# Side-chain swaps in a minibinder against a DUF3263 domain-containing protein

The starting design was an 84-residue helical minibinder that laid its second and third helices against a DUF3263 domain-containing protein from Actinomycetes.

Target sequence: MSDEVRDTGDDGPEAPAPEGPVGEPPSGLSERDLSVLAVERRGWSGPGAKERAIREQLDMSPTRYYQLLNALLDDPRALAHDPVTVNRLRRRRDAQRARR

Starting binder sequence: SYEVRRELRRLERAMRALRERVKRDDLSPLFLDWAEQILNSGFRRLERLKRMDDGEAAKYLEWFKRKVEYLIDSYDELLEAHNQ

On binder helix 2, L30, F31 and W34 gathered around target Y66, while D33 and E36 formed salt bridges with target arginines. On helix 3, Y70 hydrogen-bonded to target E51, and S74, E77 and L78 met target T63. Binder R24 and D25 made backbone hydrogen bonds with target R100.

All structures and binding outcomes here come from computation, not from experiment. Each candidate was compared with the parent sequence, meaning the best design up to that point.

## 1. L78A

L78A was predicted to stabilize the complex greatly. On binder helix 3, leucine had rested against target T63 and Q67. Alanine kept the T63 contact and added a backbone hydrogen bond there. Elsewhere, binder F31 reached target P62, Y70 met target R55, and K67 paired with target E51. The smaller side chain probably let the helix settle closer. This candidate became the parent sequence.

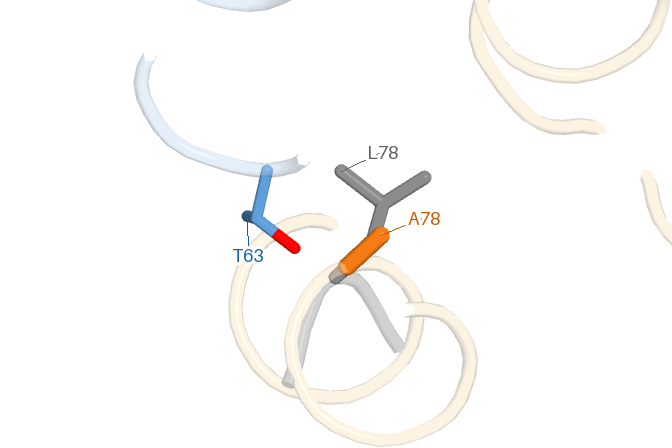
L78A beside target T63, with the old binder laid onto the new pose, the old side chain gray, the new one orange and the target blue. Here and below, any dashes link polar atoms that lie close in one sampled model; a bond that most other predictions lack is treated as absent in the text.

## 2. R45H

R45H was expected to hurt and was not kept. Neither side chain at this helix 2 position touched the target consistently. The salt bridge from binder K67 to target E51 disappeared, but no direct contact explained the result.

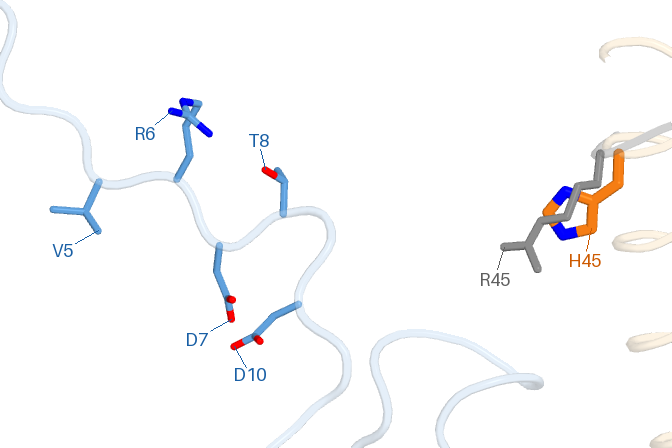
R45H with target V5, R6, D7, T8 and D10.

## 3. A78G

A78G left predicted stability about the same, so alanine stayed. Glycine preserved the backbone hydrogen bond with target T63, although packing there and a few contacts elsewhere were lost. This suggested that smallness mattered more here than alanine's methyl group.

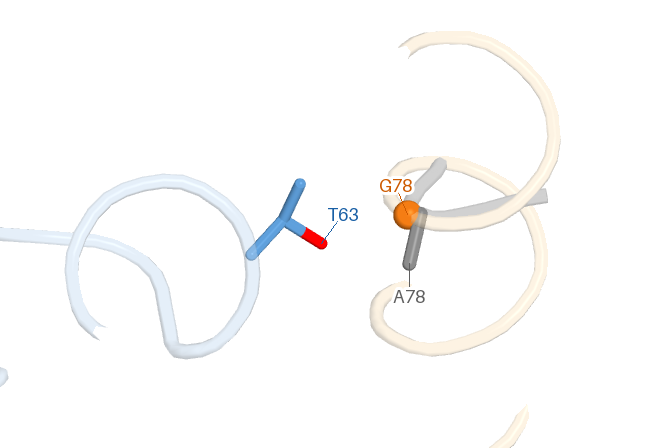
A78G beside target T63.

## 4. F31W+E36H

Together, F31W+E36H were predicted to destabilize the complex and were dropped. On helix 2, tryptophan touched target P62 and Y66 as phenylalanine had. Histidine gave up the salt bridge to target R99, which binder D33 also lost. Weaker charge pairing was a plausible cause, though neither swap was tested alone.

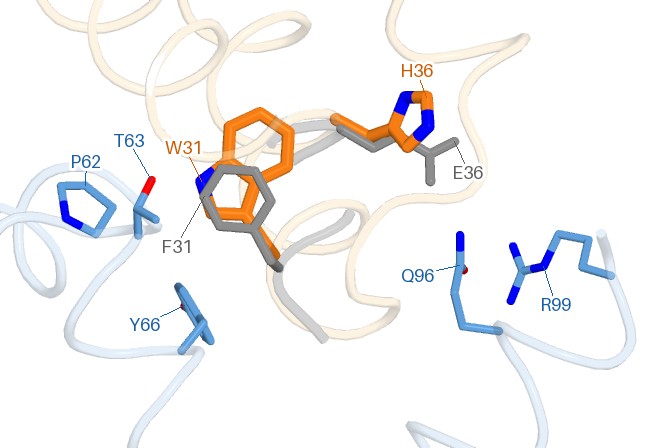
F31W+E36H with target P62, T63, Y66, Q96 and R99.

## 5. D26N

D26N was expected neither to help nor to hurt, and the parent sequence stood. Both residues only grazed target R100 from the binder loop, so the negative charge here appeared dispensable.

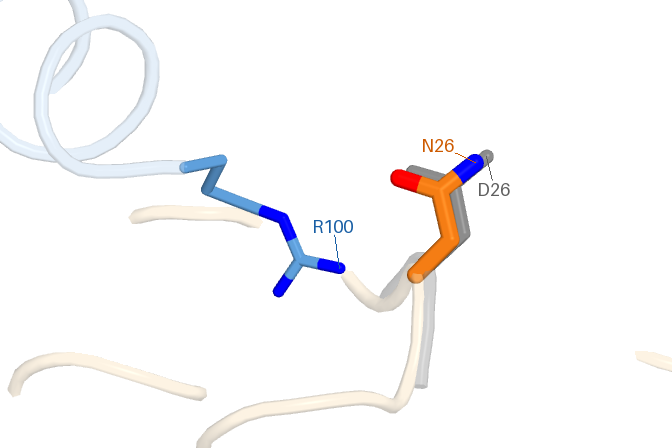
D26N near target R100.

## 6. D25Q

The swap D25Q was predicted to destabilize the complex and was set aside. This loop position lost its backbone hydrogen bond with target R100, and binder Y70 parted from target R55. The shorter, acidic aspartate may have held the loop better beside the arginine.

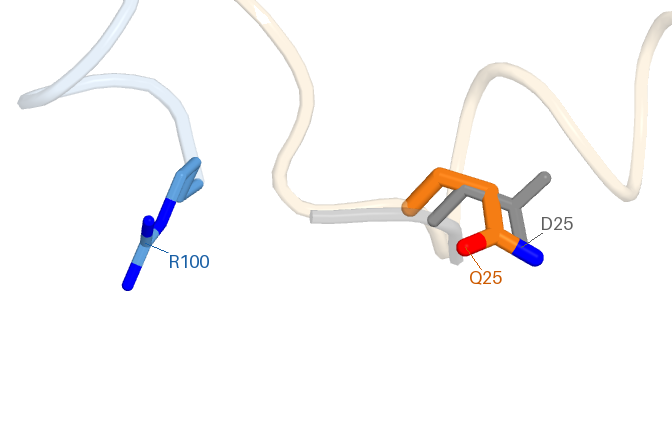
D25Q with target R100.

## 7. F31V

F31V was expected to hurt severely and was discarded. Phenylalanine had spanned target P62 and Y66, whereas valine reached only Y66. The binder shifted, and its W34 and K67 both lost target E51. A short, branched side chain probably gave helix 2 too little support against these rings.

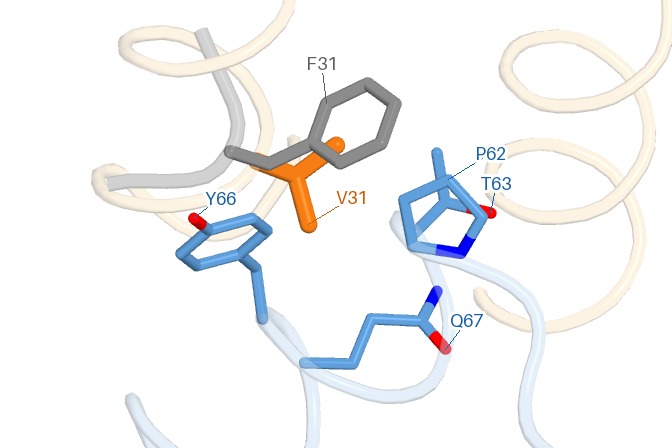
F31V among target P62, T63, Y66 and Q67.

## 8. D25P+Y70T

D25P+Y70T was predicted to destabilize the complex, leaving the parent sequence unchanged. Proline lost the loop's hydrogen bond with target R100. On helix 3, tyrosine had covered target E51, R55 and P62, while threonine scarcely reached the first two. Binder S74 gained a hydrogen bond to target R55. The loop's loss echoed D25Q, but the two swaps' effects could not be separated.

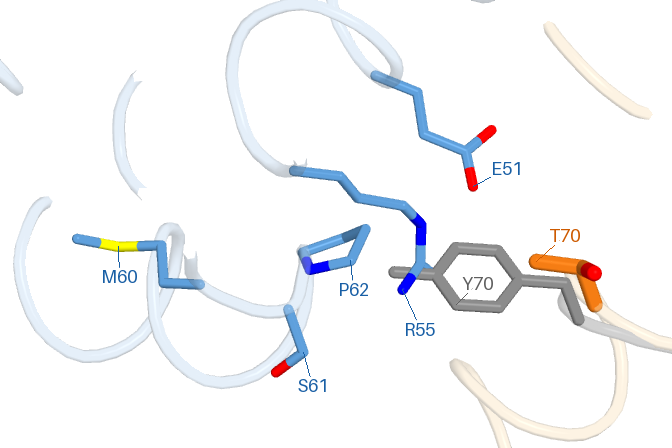
Y70T with target E51, R55, M60, S61 and P62.

## 9. L30R

L30R was expected to hurt greatly and was rejected. Leucine had nestled among target Y66, L69, L89, R92 and R93, but the candidate could not be placed reliably on the target. A positive charge presumably suited neither the hydrophobic pocket nor its arginine rim.

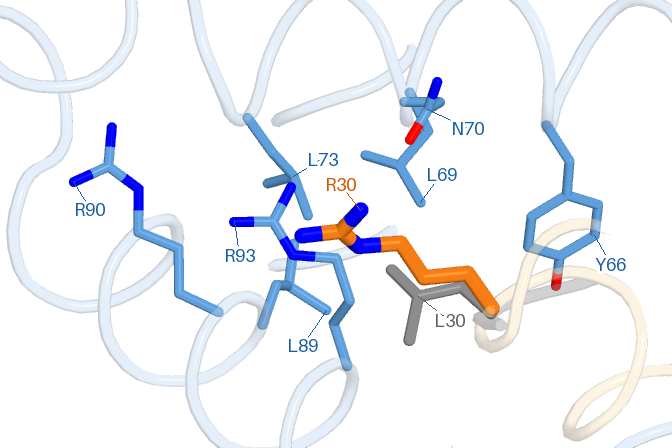
L30R laid onto the earlier pose, among target Y66, L69, L73, L89 and R93.

## 10. P29E+Q37R

The pair P29E+Q37R was predicted to destabilize the complex and was not retained. Glutamate kept proline's contacts with target R93, Q96 and R97 and added a salt bridge to R97. Arginine, like glutamine, touched target P47, but it brought positive charge near target R92. That repulsion, or losing a rigid proline early in helix 2, may have outweighed the new bridge.

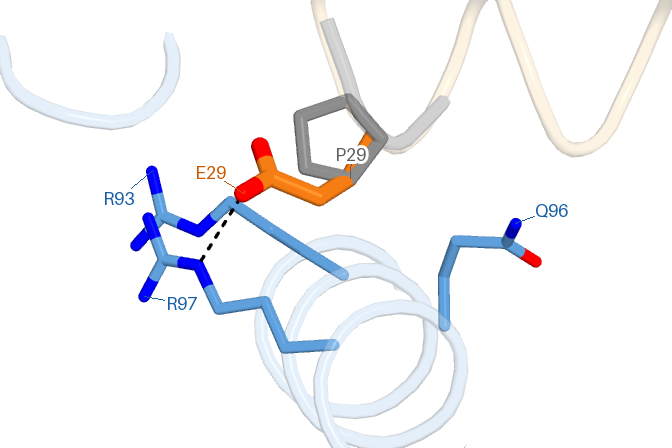
P29E beside target R93, Q96 and R97.

## 11. D25W+D26V

A large destabilization was predicted for D25W+D26V, and neither swap was kept. Tryptophan only brushed target R100, where D25 had made a backbone hydrogen bond, and valine lost the faint contact of D26. Binder F31 and S74 also left target P62. Two hydrophobic residues may have been a poor match for this polar loop.

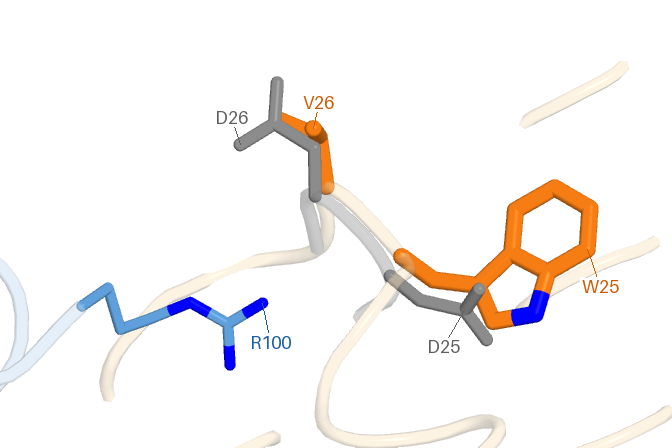
D25W+D26V near target R100.

## 12. L30F

L30F was expected to hurt badly, so leucine remained. Phenylalanine kept the pocket contacts and also reached target L73. However, binder D33 and E36 lost their salt bridges to target R99, as did binder K67 to target E51. The larger ring probably propped helix 2 out of position.

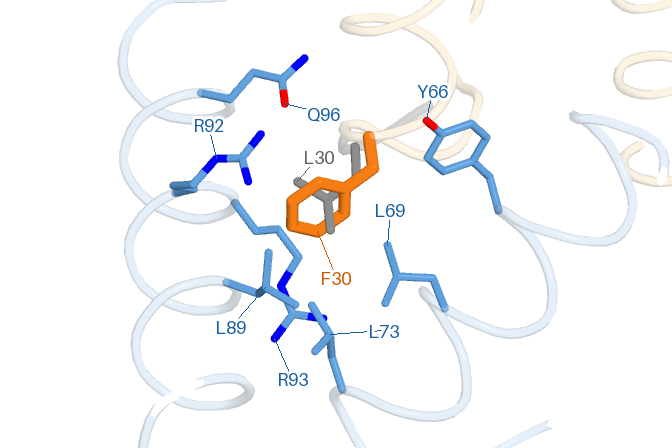
L30F among target Y66, L69, L73, L89, R92 and R93.

## 13. D25N+E77R

D25N+E77R was predicted to destabilize the complex strongly and was abandoned. Binder D25 had bonded with target R100, and E77 on helix 3 had leaned on target T63. No dependable arrangement emerged for the candidate. Removing two acids and adding a base may have been unfavorable against this arginine-rich surface, but each swap's share was unknown.

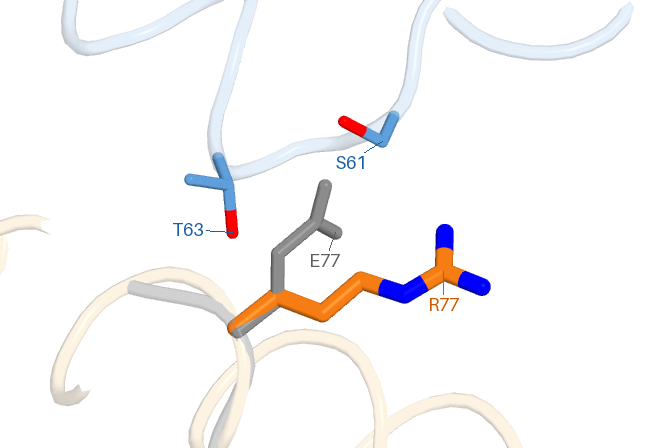
E77R laid onto the earlier pose, near target S61 and T63.

## 14. Y70S

Y70S was expected to help and entered the parent sequence. Tyrosine's packing against target E51, R55 and P62 gave way to glancing contact with E51 and R55, and binder S74 gained a hydrogen bond to target R55. Binder F31 and S74 lost target P62, and K67 lost its salt bridge. Removing the ring may have freed target R55 to bond. Threonine had produced similar contacts, hinting that D25P burdened that earlier candidate.

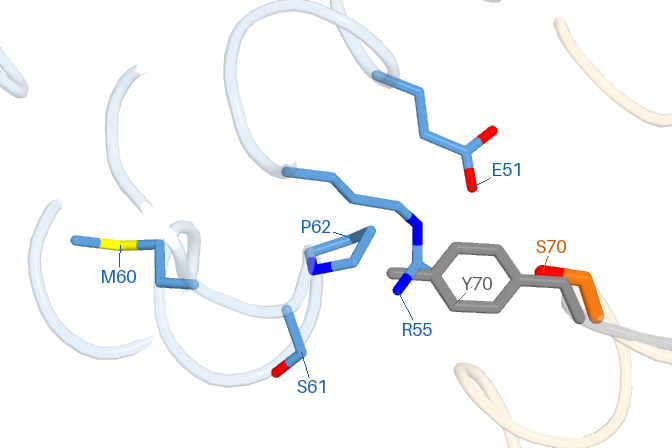
Y70S with target E51, R55, M60, S61 and P62.

## 15. I38M+W63R

I38M+W63R was predicted to stabilize the complex, and both swaps were carried forward. On helix 2, methionine extended isoleucine's contact with target P47 to G48. Binder W34 hydrogen-bonded to the backbone of target P47, and the backbone bond between binder A78 and target T63 appeared again. Binder position 63, on helix 3, had no lasting contact before or after. Methionine's flexible reach offered one explanation, but neither swap was isolated.

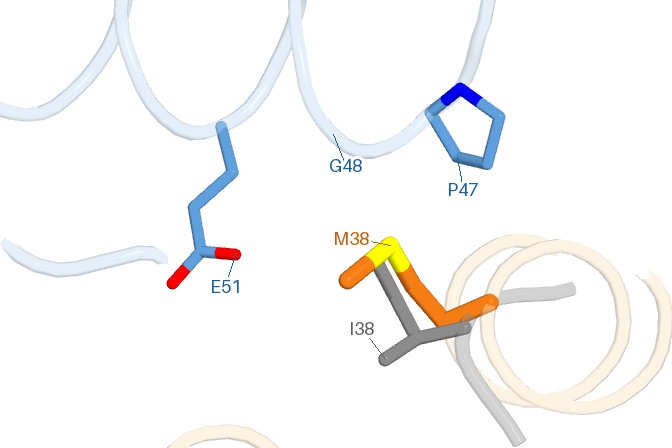
I38M beside target P47, G48 and E51.

## 16. D26V+D33K

D26V+D33K was expected to hurt severely and was not adopted. Binder D26 had only skimmed target R100, whereas D33 had bridged target R92 and R99. The candidate yielded no trustworthy placement. Lysine between two arginines was a likely source of repulsion, although valine in the loop could have contributed.

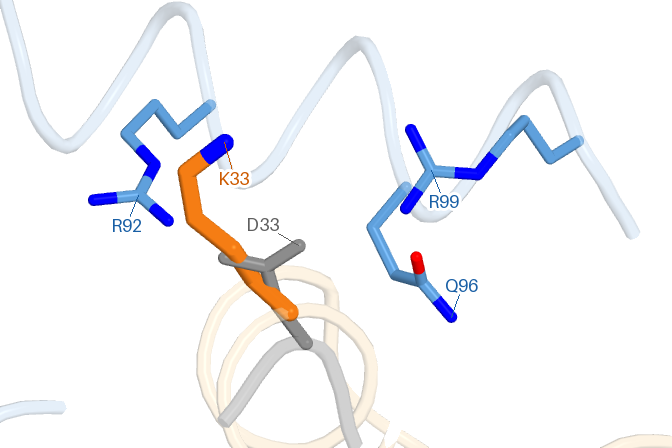
D33K laid onto the earlier pose, with target R92, Q96 and R99.

## Final design and interface preferences

The best design carried L78A+Y70S+I38M+W63R. Its interface was modelled with confidence, and its complex was predicted to be far more stable than that of the starting design.

Final binder sequence: SYEVRRELRRLERAMRALRERVKRDDLSPLFLDWAEQMLNSGFRRLERLKRMDDGEAAKYLERFKRKVESLIDSYDEALEAHNQ

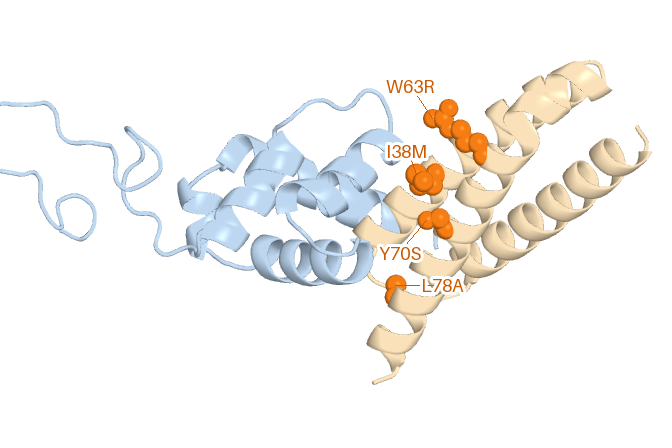
The whole final complex, with the target pale blue, the binder pale orange and the side chains that differ from the start as orange spheres.

The predictions favored a hydrophobic center on binder helix 2: leucine at 30 in the pocket by target Y66, L69 and L89, an aromatic ring at 31, and W34 between target P47 and Y66. Binder P29, Q37 and M38 extended this surface, while acids at 33 and 36 complemented target R92 and R99. Support for those five positions came from paired swaps, and W34 was never varied.

On helix 3, the predictions favored small residues, with serine at 70 and alanine or glycine at 78 beside target T63. In the binder loop, they preferred aspartate at 25. They argued against arginine or phenylalanine at binder position 30, valine at 31 and histidine at 45. With less certainty, they also argued against a hydrophobic loop and against new positive charge at 33, 37 or 77, facing this arginine-rich target.